# Side-chain replacements in a minibinder for Anaeroplasma signal peptidase I

The starting design was a 94-residue minibinder directed at signal peptidase I from Anaeroplasma, a member of the enzyme family that cuts signal peptides from exported proteins. All structures and effects on binding described here came from computer prediction, not from experiment.

Target sequence, possibly a single domain of the protein: MNRMEDIYPFILEAFSKDLTFTFPIHGTSMLPMLKTGDLVTIKKVESLQKGDIVLFRRFDESFVLHRIIRVNNDSYDIVGDHQGIVEKNVLFGQMIGVVISYNKNGKEHHMKNLRYKIYKALVRITLLRKIFGRIFKWGIRNIPLYYLLSQL

Starting binder sequence: MFEIEIFLLEPLPENEGIPPEKRTVEDYEQEHKPAVILAEDAEEANELVKRMAKYGAERLPKKGLHVKIKVKNSDDGSEKEIQPNKIPVELPPV

Predicted complex (target, then binder):
């Protein structure tokens, strides 16, 4: 599996031509929506809104793919869908790309249907993100709400 | 439209002991899930491939990686495969 720092120069080349970039993701922080091996397609950031999933770089140079849950005047509050701790005051200059679509098991998803819009609104609530984490830890993935959300 | 597939390949486990500068293409993995760029025309695709191949030839061997680039033309189904030269291209100093 490739590290994001090795892929990043290719992302910059695509964005220099105003093109999109598709790559496989790693980790569990965006569960239930995204899991390791799912493909995401990103484009160069021009503007951002609440609910967007962004690739950004922290000051420690790590790369993060998480969701904006709040837009402030000069910054963004961002969190993984599976996490309870919000990363506050992420700057626009840290943003690399915004997710426009994703692919799970060969099926492309464009973030437009009603189920997705409901899911996007619900993950803003810290308590629900913590519940998603507990359900996953306990192996209770067939709870109807969690199951429905895993089908986004 | 042109689909540009980028494979960043690691050496096979049995070949990790070979210094990167002495490895051949056969010492690396051959495929995994690639990164993908879609380009609209041939000129755009060729320019991207040229820049990415330069990076792959000059910088990735020092990290122990090899790049393979496949370019697929969705209009006629043609495909081309590019593996950048492992011998450094002489460049003017910056």
């Amino acid at each position: 599996m490739n590290r994001m720092e090795d892929i990043y120069p290719f992302i910059l080349e695509a964005f220099s031509k105003d093109l999109t970039f598709t790559f496989p993701i790693h980790g569990t922080s965006m569960l239930p929506m995204l899991k390791t091996g799912d493909l995401v397609t990103i484009k160069k950031v021009e503007s951002l809104q609440k609910g967007d999933i962004v690739l950004f770089r922290r000051f420690d140079e790590s790369f993060v793919l998480h969701r904006i849950i709040r837009v402030n005047n000069d910054s963004y509050d961002i969190v993984g869908d599976h996490q309870g701790i919000v990363e506050k005051n992420v700057l626009f200059g840290q943003m690399i790309g915004v997710v426009i679509s994703y692919n799970k098991n060969g099926k492309e998803h464009h973030m437009k249907n009603l189920r997705y819009k409901i899911y996007k609104a619900l993950v803003r609530i810290t308590l629900l993100r913590k519940i998603f984490g507990r359900i996953f830890k306990w192996g209770i993935r067939n709870i109807p709400l969690y199951y429905l959300l895993s089908q986004l | 439209m042109f689909e540009i597939e980028i494979f960043l390949l690691e050496p096979l486990p049995e070949n990790e002991g070979i210094p990167p500068e002495k490895r051949t293409v056969e010492d690396y993995e051959q495929e995994h899930k690639p990164a993908v760029i879609l380009a609209e025309d041939a000129e755009e695709a060729n320019e991207l491939v040229k820049r990415m191949a330069k990076y792959g030839a000059e910088r990735l061997p020092k990290k122990g990686l090899h790049v393979k680039i496949k370019v697929k033309n969705s209009d006629d189904g043609s495909e081309k495969e590019i593996q950048p030269n492992k011998i450094p291209v002489e460049l003017p100093p910056v």

The binder lay against a helix near the target's N terminus and the strand that follows it. From the binder's first helix, L48, R51, M52, Y55 and L60 covered the stretch of target helix bearing P9, F10, E13 and K17. Salt bridges joined binder E47 to target K17, binder R51 to target E13, and binder K63 to target D6.

The binder's first strand brought I6 and L8 up to target F10. Its second strand paired with the target through a backbone hydrogen bond from binder V36 to target T22, flanked by the side chains of binder A35 and I37. Nearby, binder K33 reached from a loop to target P24, G37 and L39.

Each mutant carried one replacement in the binder and was compared with the current lead, the best design up to that point.

## M52A

Replacing M52 with alanine in the binder's first helix was predicted to weaken binding severely. The methionine had rested against target F10 and E13, and without it no reliable arrangement of the complex emerged. Alanine offers only a methyl group in place of a long, flexible side chain, so the loss may have left too little nonpolar surface against the target helix. The starting design remained the current lead.

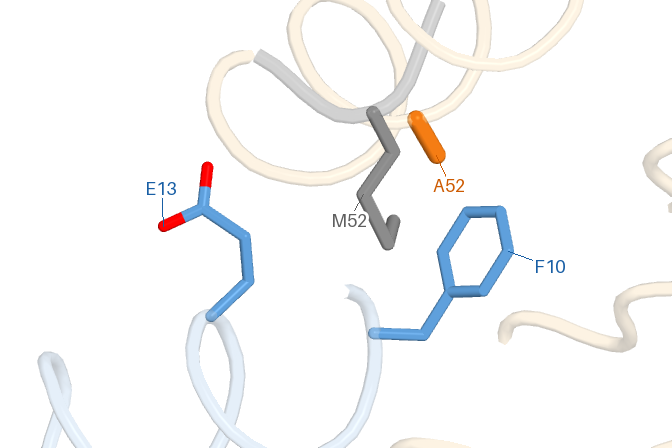
Binder replacement M52A beside target F10 and E13, with the old side chain in gray, the new one in orange and target residues in blue. These views use one predicted model apiece and draw its polar contacts as dashes; a bond that most other predictions lack is treated as absent in the text.

## L38Y

L38Y, in the binder's second strand, left predicted binding essentially unchanged. The leucine only grazed target L19 and T20, and the tyrosine did the same. Neighboring side chains in a strand point to opposite faces, so with binder I37 turned toward the target, the larger ring at position 38 probably had little to engage. The replacement was not kept.

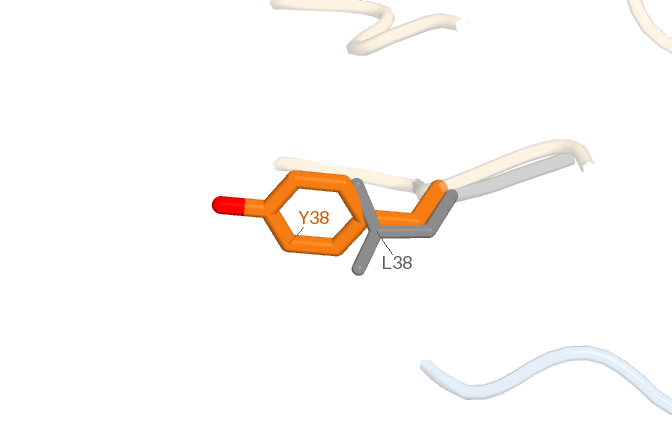
Binder replacement L38Y, with no target residue near enough to be drawn.

## L8N

The predicted effect of L8N, in the binder's first strand, was negative. Leucine had nestled among target N2, D6, I7 and F10, while its backbone formed a hydrogen bond to target N2. Asparagine gave up all of this and touched target R3 instead, and binder L65 also lost contact with target D6.

Although the two side chains are similar in size, a polar amide is a poor partner for isoleucine and phenylalanine. The loss of a backbone bond suggested that the local fit had shifted as well. Leucine stayed.

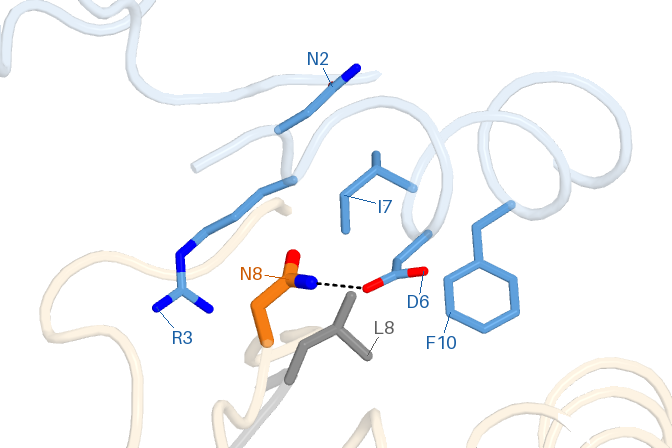
Binder replacement L8N with target N2, R3, D6, I7 and F10.

## R51F

R51F, in the binder's first helix, was predicted to boost binding. Arginine had lain along target E13 and formed a salt bridge with it. Phenylalanine could not keep that bridge, but it stayed against E13 and extended its contact to target P9 and F10. Elsewhere, binder M52 no longer touched target E13, and binder E47 fitted less closely against target K17 while retaining its salt bridge.

An exposed ion pair often contributes little because water competes for both charges. Covering proline and phenylalanine with an aromatic ring was plausibly the better use of this position. The R51F mutant became the current lead.

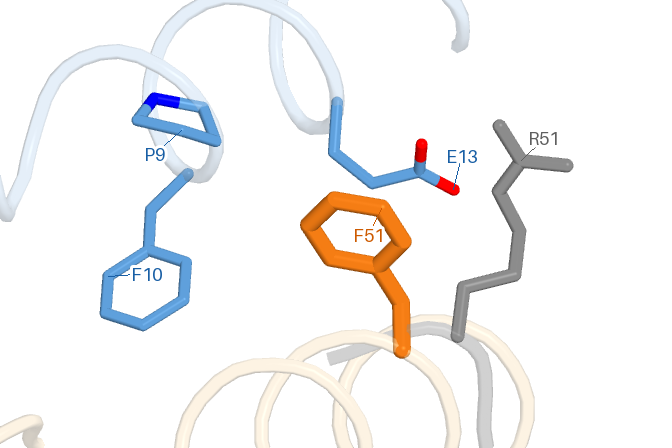
Binder replacement R51F with target P9, F10 and E13.

## L48A

On the new lead, L48A was predicted to diminish binding sharply. Binder L48 sat one helical turn from F51 and leaned against target K17, whose side chain is hydrocarbon for most of its length. With alanine there, the binder could not be placed on the target with confidence. Trimming the leucine may have opened a gap between the helices or loosened the binder's own fold. The lead was unchanged.

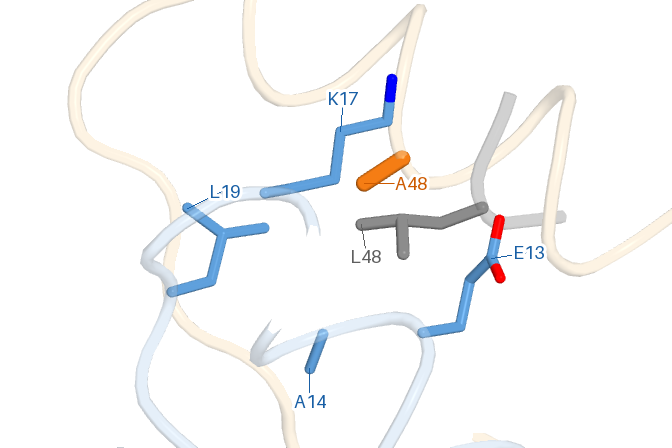
Binder replacement L48A with target E13, A14, K17 and L19.

## L48N

For L48N, at the same helical position, the predicted effect was strongly negative. The leucine's contact with target K17 again gave way to a complex too uncertain to interpret. Asparagine restores much of the bulk that alanine lacks, but its amide needs hydrogen-bond partners when shielded from water. Volume alone therefore seemed insufficient here, and the mutant was set aside.

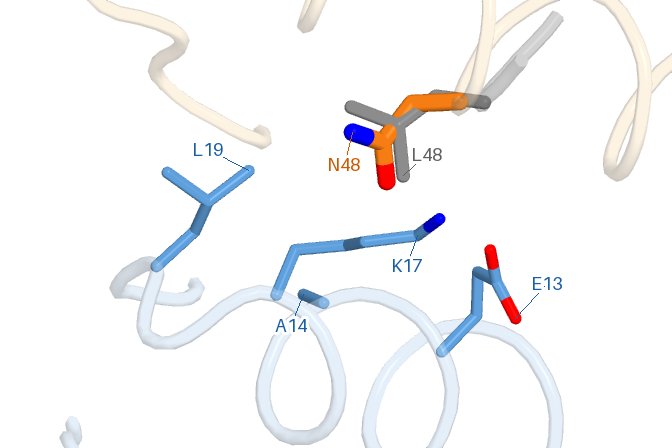
Binder replacement L48N with target E13, A14, K17 and L19.

## I37V

Shortening I37 to valine in the binder's second strand made no appreciable difference to predicted binding. Both residues fitted against target A14, L19 and F21, a nonpolar patch where the target's helix gives way to its strand. Valine keeps the branched shape that suits a strand and lacks just one carbon, which the patch apparently did not require. The current lead kept its isoleucine.

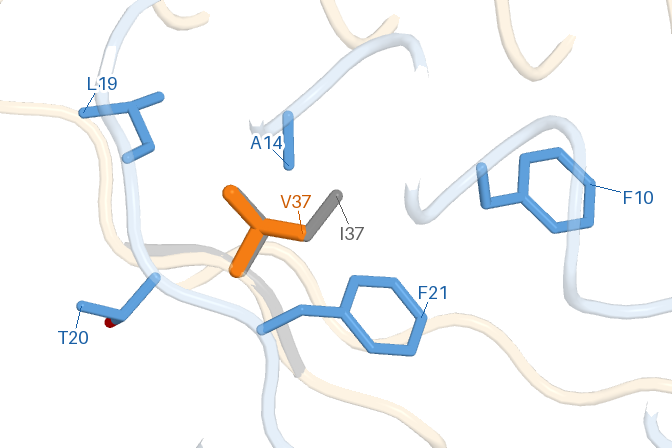
Binder replacement I37V with target F10, A14, L19, T20 and F21.

## L48K

Lysine at binder position 48 was predicted to weaken binding greatly. Where leucine had met target K17, the L48K mutant yielded no trustworthy docked structure. Its positive charge might have been repelled by K17, or might have been costly to bury. Taken with the alanine and asparagine mutants, the simplest inference was that this position needed a side chain both sizeable and nonpolar. L48 was retained.

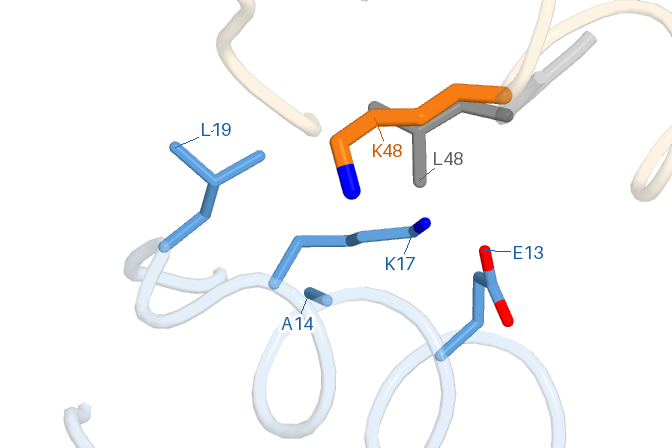
Binder replacement L48K with target E13, A14, K17 and L19.

## M52A on the R51F background

When M52A was made in the lead containing F51, the predicted effect was positive. In this setting binder M52 touched only target F10, and alanine preserved that contact.

The same replacement had been very damaging beside R51, so the neighbor evidently mattered. With F51 now covering target P9, F10 and E13, the long methionine may have become redundant or even crowded the ring. Alanine also favors helix formation. The contacts alone did not reveal the source of the gain. R51F+M52A became the current lead.

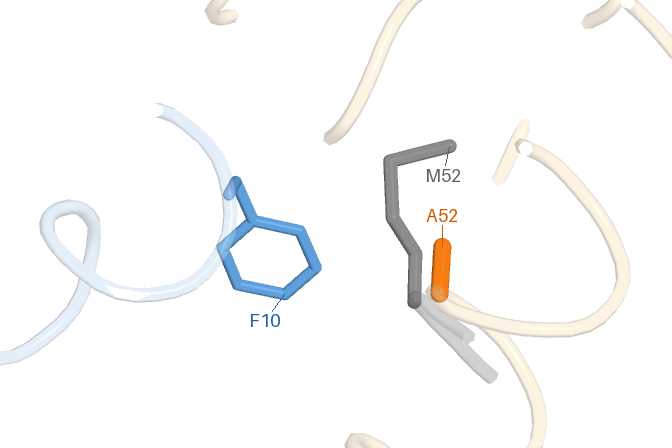
Binder replacement M52A with target F10.

## L38A

The predicted effect of L38A was neutral. In the current lead, this leucine in the binder's second strand merely brushed target L19, and alanine made similarly faint contact with target L19 and T20. Since neither enlarging nor shrinking the side chain had mattered, position 38 appeared to lie outside the working interface. The replacement was not adopted.

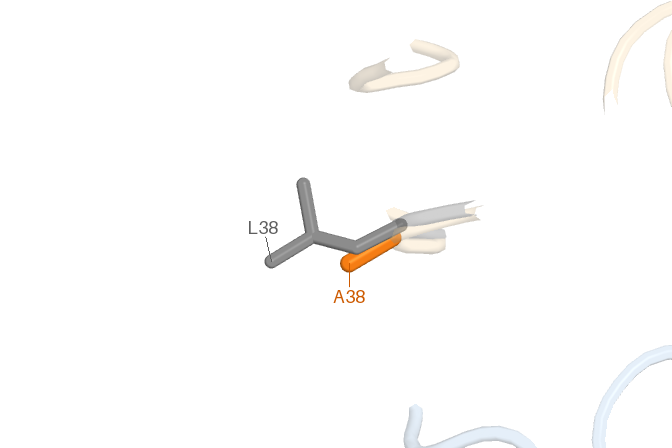
Binder replacement L38A, for which no target residue lies close enough to appear.

## I37P

I37P was predicted to diminish binding by a wide margin. Of the target patch formed by A14, L19 and F21, proline reached only F21. Binder L48 picked up contact with target E13, while binder L8 lost its backbone hydrogen bond to target N2.

Proline has no backbone NH, and its ring restricts the chain to shapes that suit most strand positions poorly. Given that valine had been tolerated, the likely causes were poorer coverage of the patch and distortion next to binder V36, which pairs with the target strand. The lead stood.

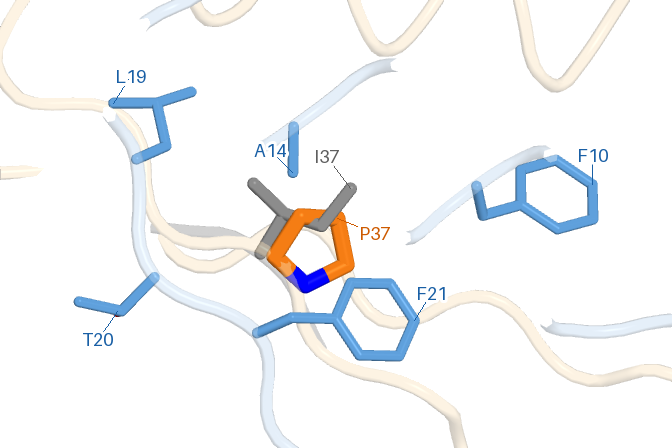
Binder replacement I37P with target F10, A14, L19, T20 and F21.

## F51K

Exchanging the binder's helical F51 for lysine had a large negative predicted effect. Lysine formed a salt bridge with target E13, as the original arginine had, but abandoned target P9 and F10. The ion pair apparently could not make up for that nonpolar contact. With position 52 already reduced to alanine, the mutant also resembled the first M52A mutant, in which a basic residue likewise stood beside a small one. Phenylalanine was kept.

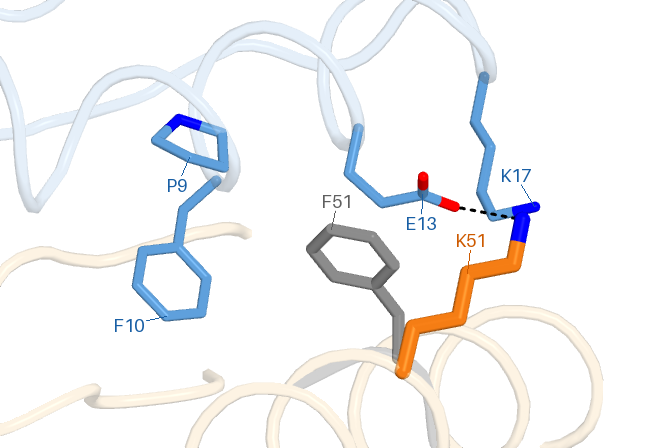
Binder replacement F51K with target P9, F10, E13 and K17.

## F51M

Methionine in place of binder F51 was predicted to weaken binding. It reached target P9, F10 and E13, just as the ring had. Farther away, binder E10 and E29 formed salt bridges with target R3, and binder Y55 gained a hydrogen bond to the backbone of target D6. Binder L8, however, lost both its hydrogen bond and its close fit to target N2.

The penalty was milder than with lysine, consistent with a preference for nonpolar side chains. A flat, rigid ring may cover this surface better than a flexible chain, although the distant changes made the cause uncertain. F51 remained in the lead.

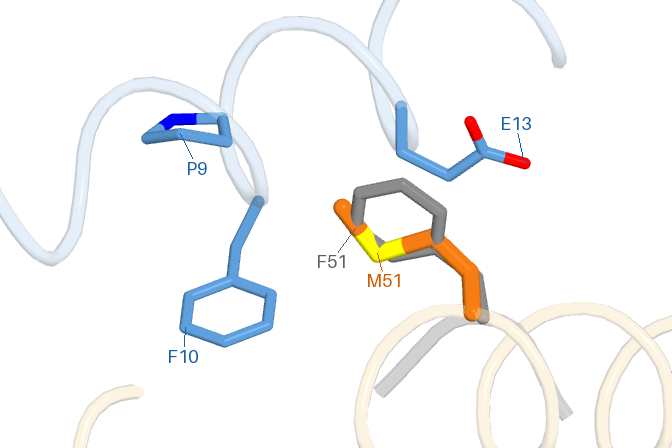
Binder replacement F51M with target P9, F10 and E13.

## L8D

L8D, in the binder's first strand, was predicted to diminish binding. Aspartate formed a salt bridge with target R3 and still touched target I7, but it lost the leucine's contacts with target N2, D6 and F10, including the backbone hydrogen bond. Binder Y55 gained a hydrogen bond to the backbone of target D6, while binder L65 parted from that residue.

Like asparagine, aspartate met target R3 at the expense of F10. Both results suggested that filling this partly nonpolar niche mattered more than a polar contact at its edge. The mutant was not carried forward.

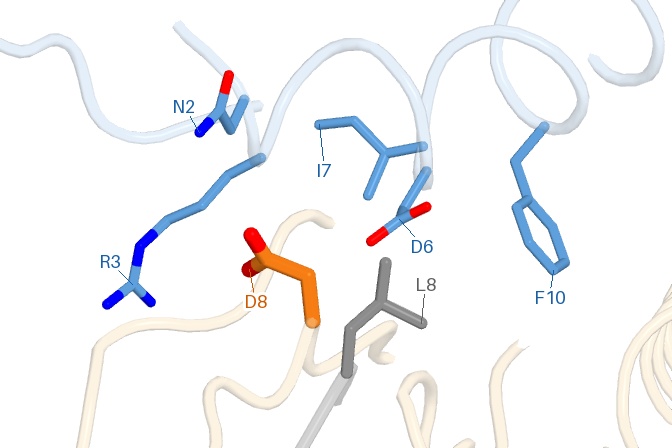
Binder replacement L8D with target N2, R3, D6, I7 and F10.

## E47D

With E47D, in the binder's first helix, predicted binding stayed about level. Aspartate maintained the salt bridge that glutamate had made with target K17. The flexible lysine could presumably accommodate a partner one carbon shorter. Because both residues are acidic, this mutant did not test whether the charge itself was needed. The lead kept E47.

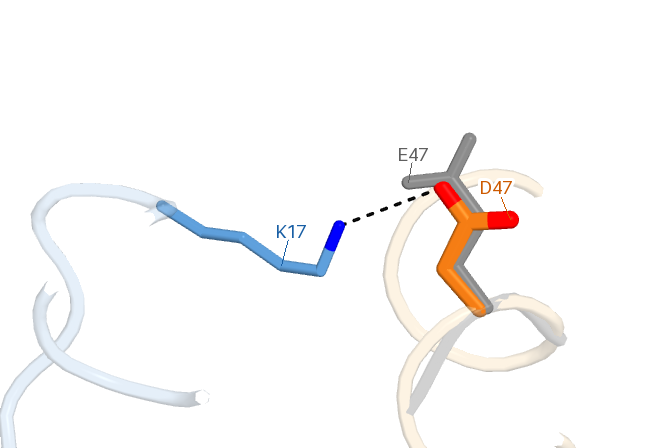
Binder replacement E47D with target K17.

## R51F+M52A

The best design overall was R51F+M52A. It was predicted to bind far more strongly than the starting design, and its interface was modelled with confidence.

Final binder sequence: MFEIEIFLLEPLPENEGIPPEKRTVEDYEQEHKPAVILAEDAEEANELVKFAAKYGAERLPKKGLHVKIKVKNSDDGSEKEIQPNKIPVELPPV

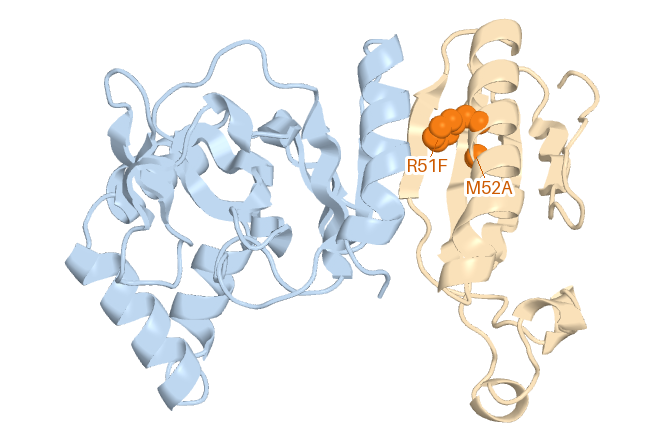
The whole final complex, with the target in pale blue, the binder in pale orange and the side chains that differ from the start as orange spheres.

## What the target favored in a binder

The predictions favored nonpolar coverage of the target helix around F10. Binder position 51 did best with phenylalanine spanning target P9, F10 and E13. Alanine at binder position 52 was preferred beside that ring, but was strongly disfavored beside arginine. Leucine was the favored residue both at binder position 48, against target K17, and at position 8, against target I7 and F10. Binder position 37 accepted either isoleucine or valine against target A14, L19 and F21.

The backbone pairing of binder V36 with target T22 and the contacts of binder I6, K33, Y55 and K63 persisted in the final design, although those positions were never varied. Binder position 47 worked equally well with either acid opposite target K17, and position 38 tolerated both small and large side chains.

The predictions argued against short polar residues at binder position 8, small or polar ones at 48, proline at 37, and lysine or, less severely, methionine at 51. Wherever a salt bridge was gained at the cost of contact with target F10, they favored keeping the nonpolar contact.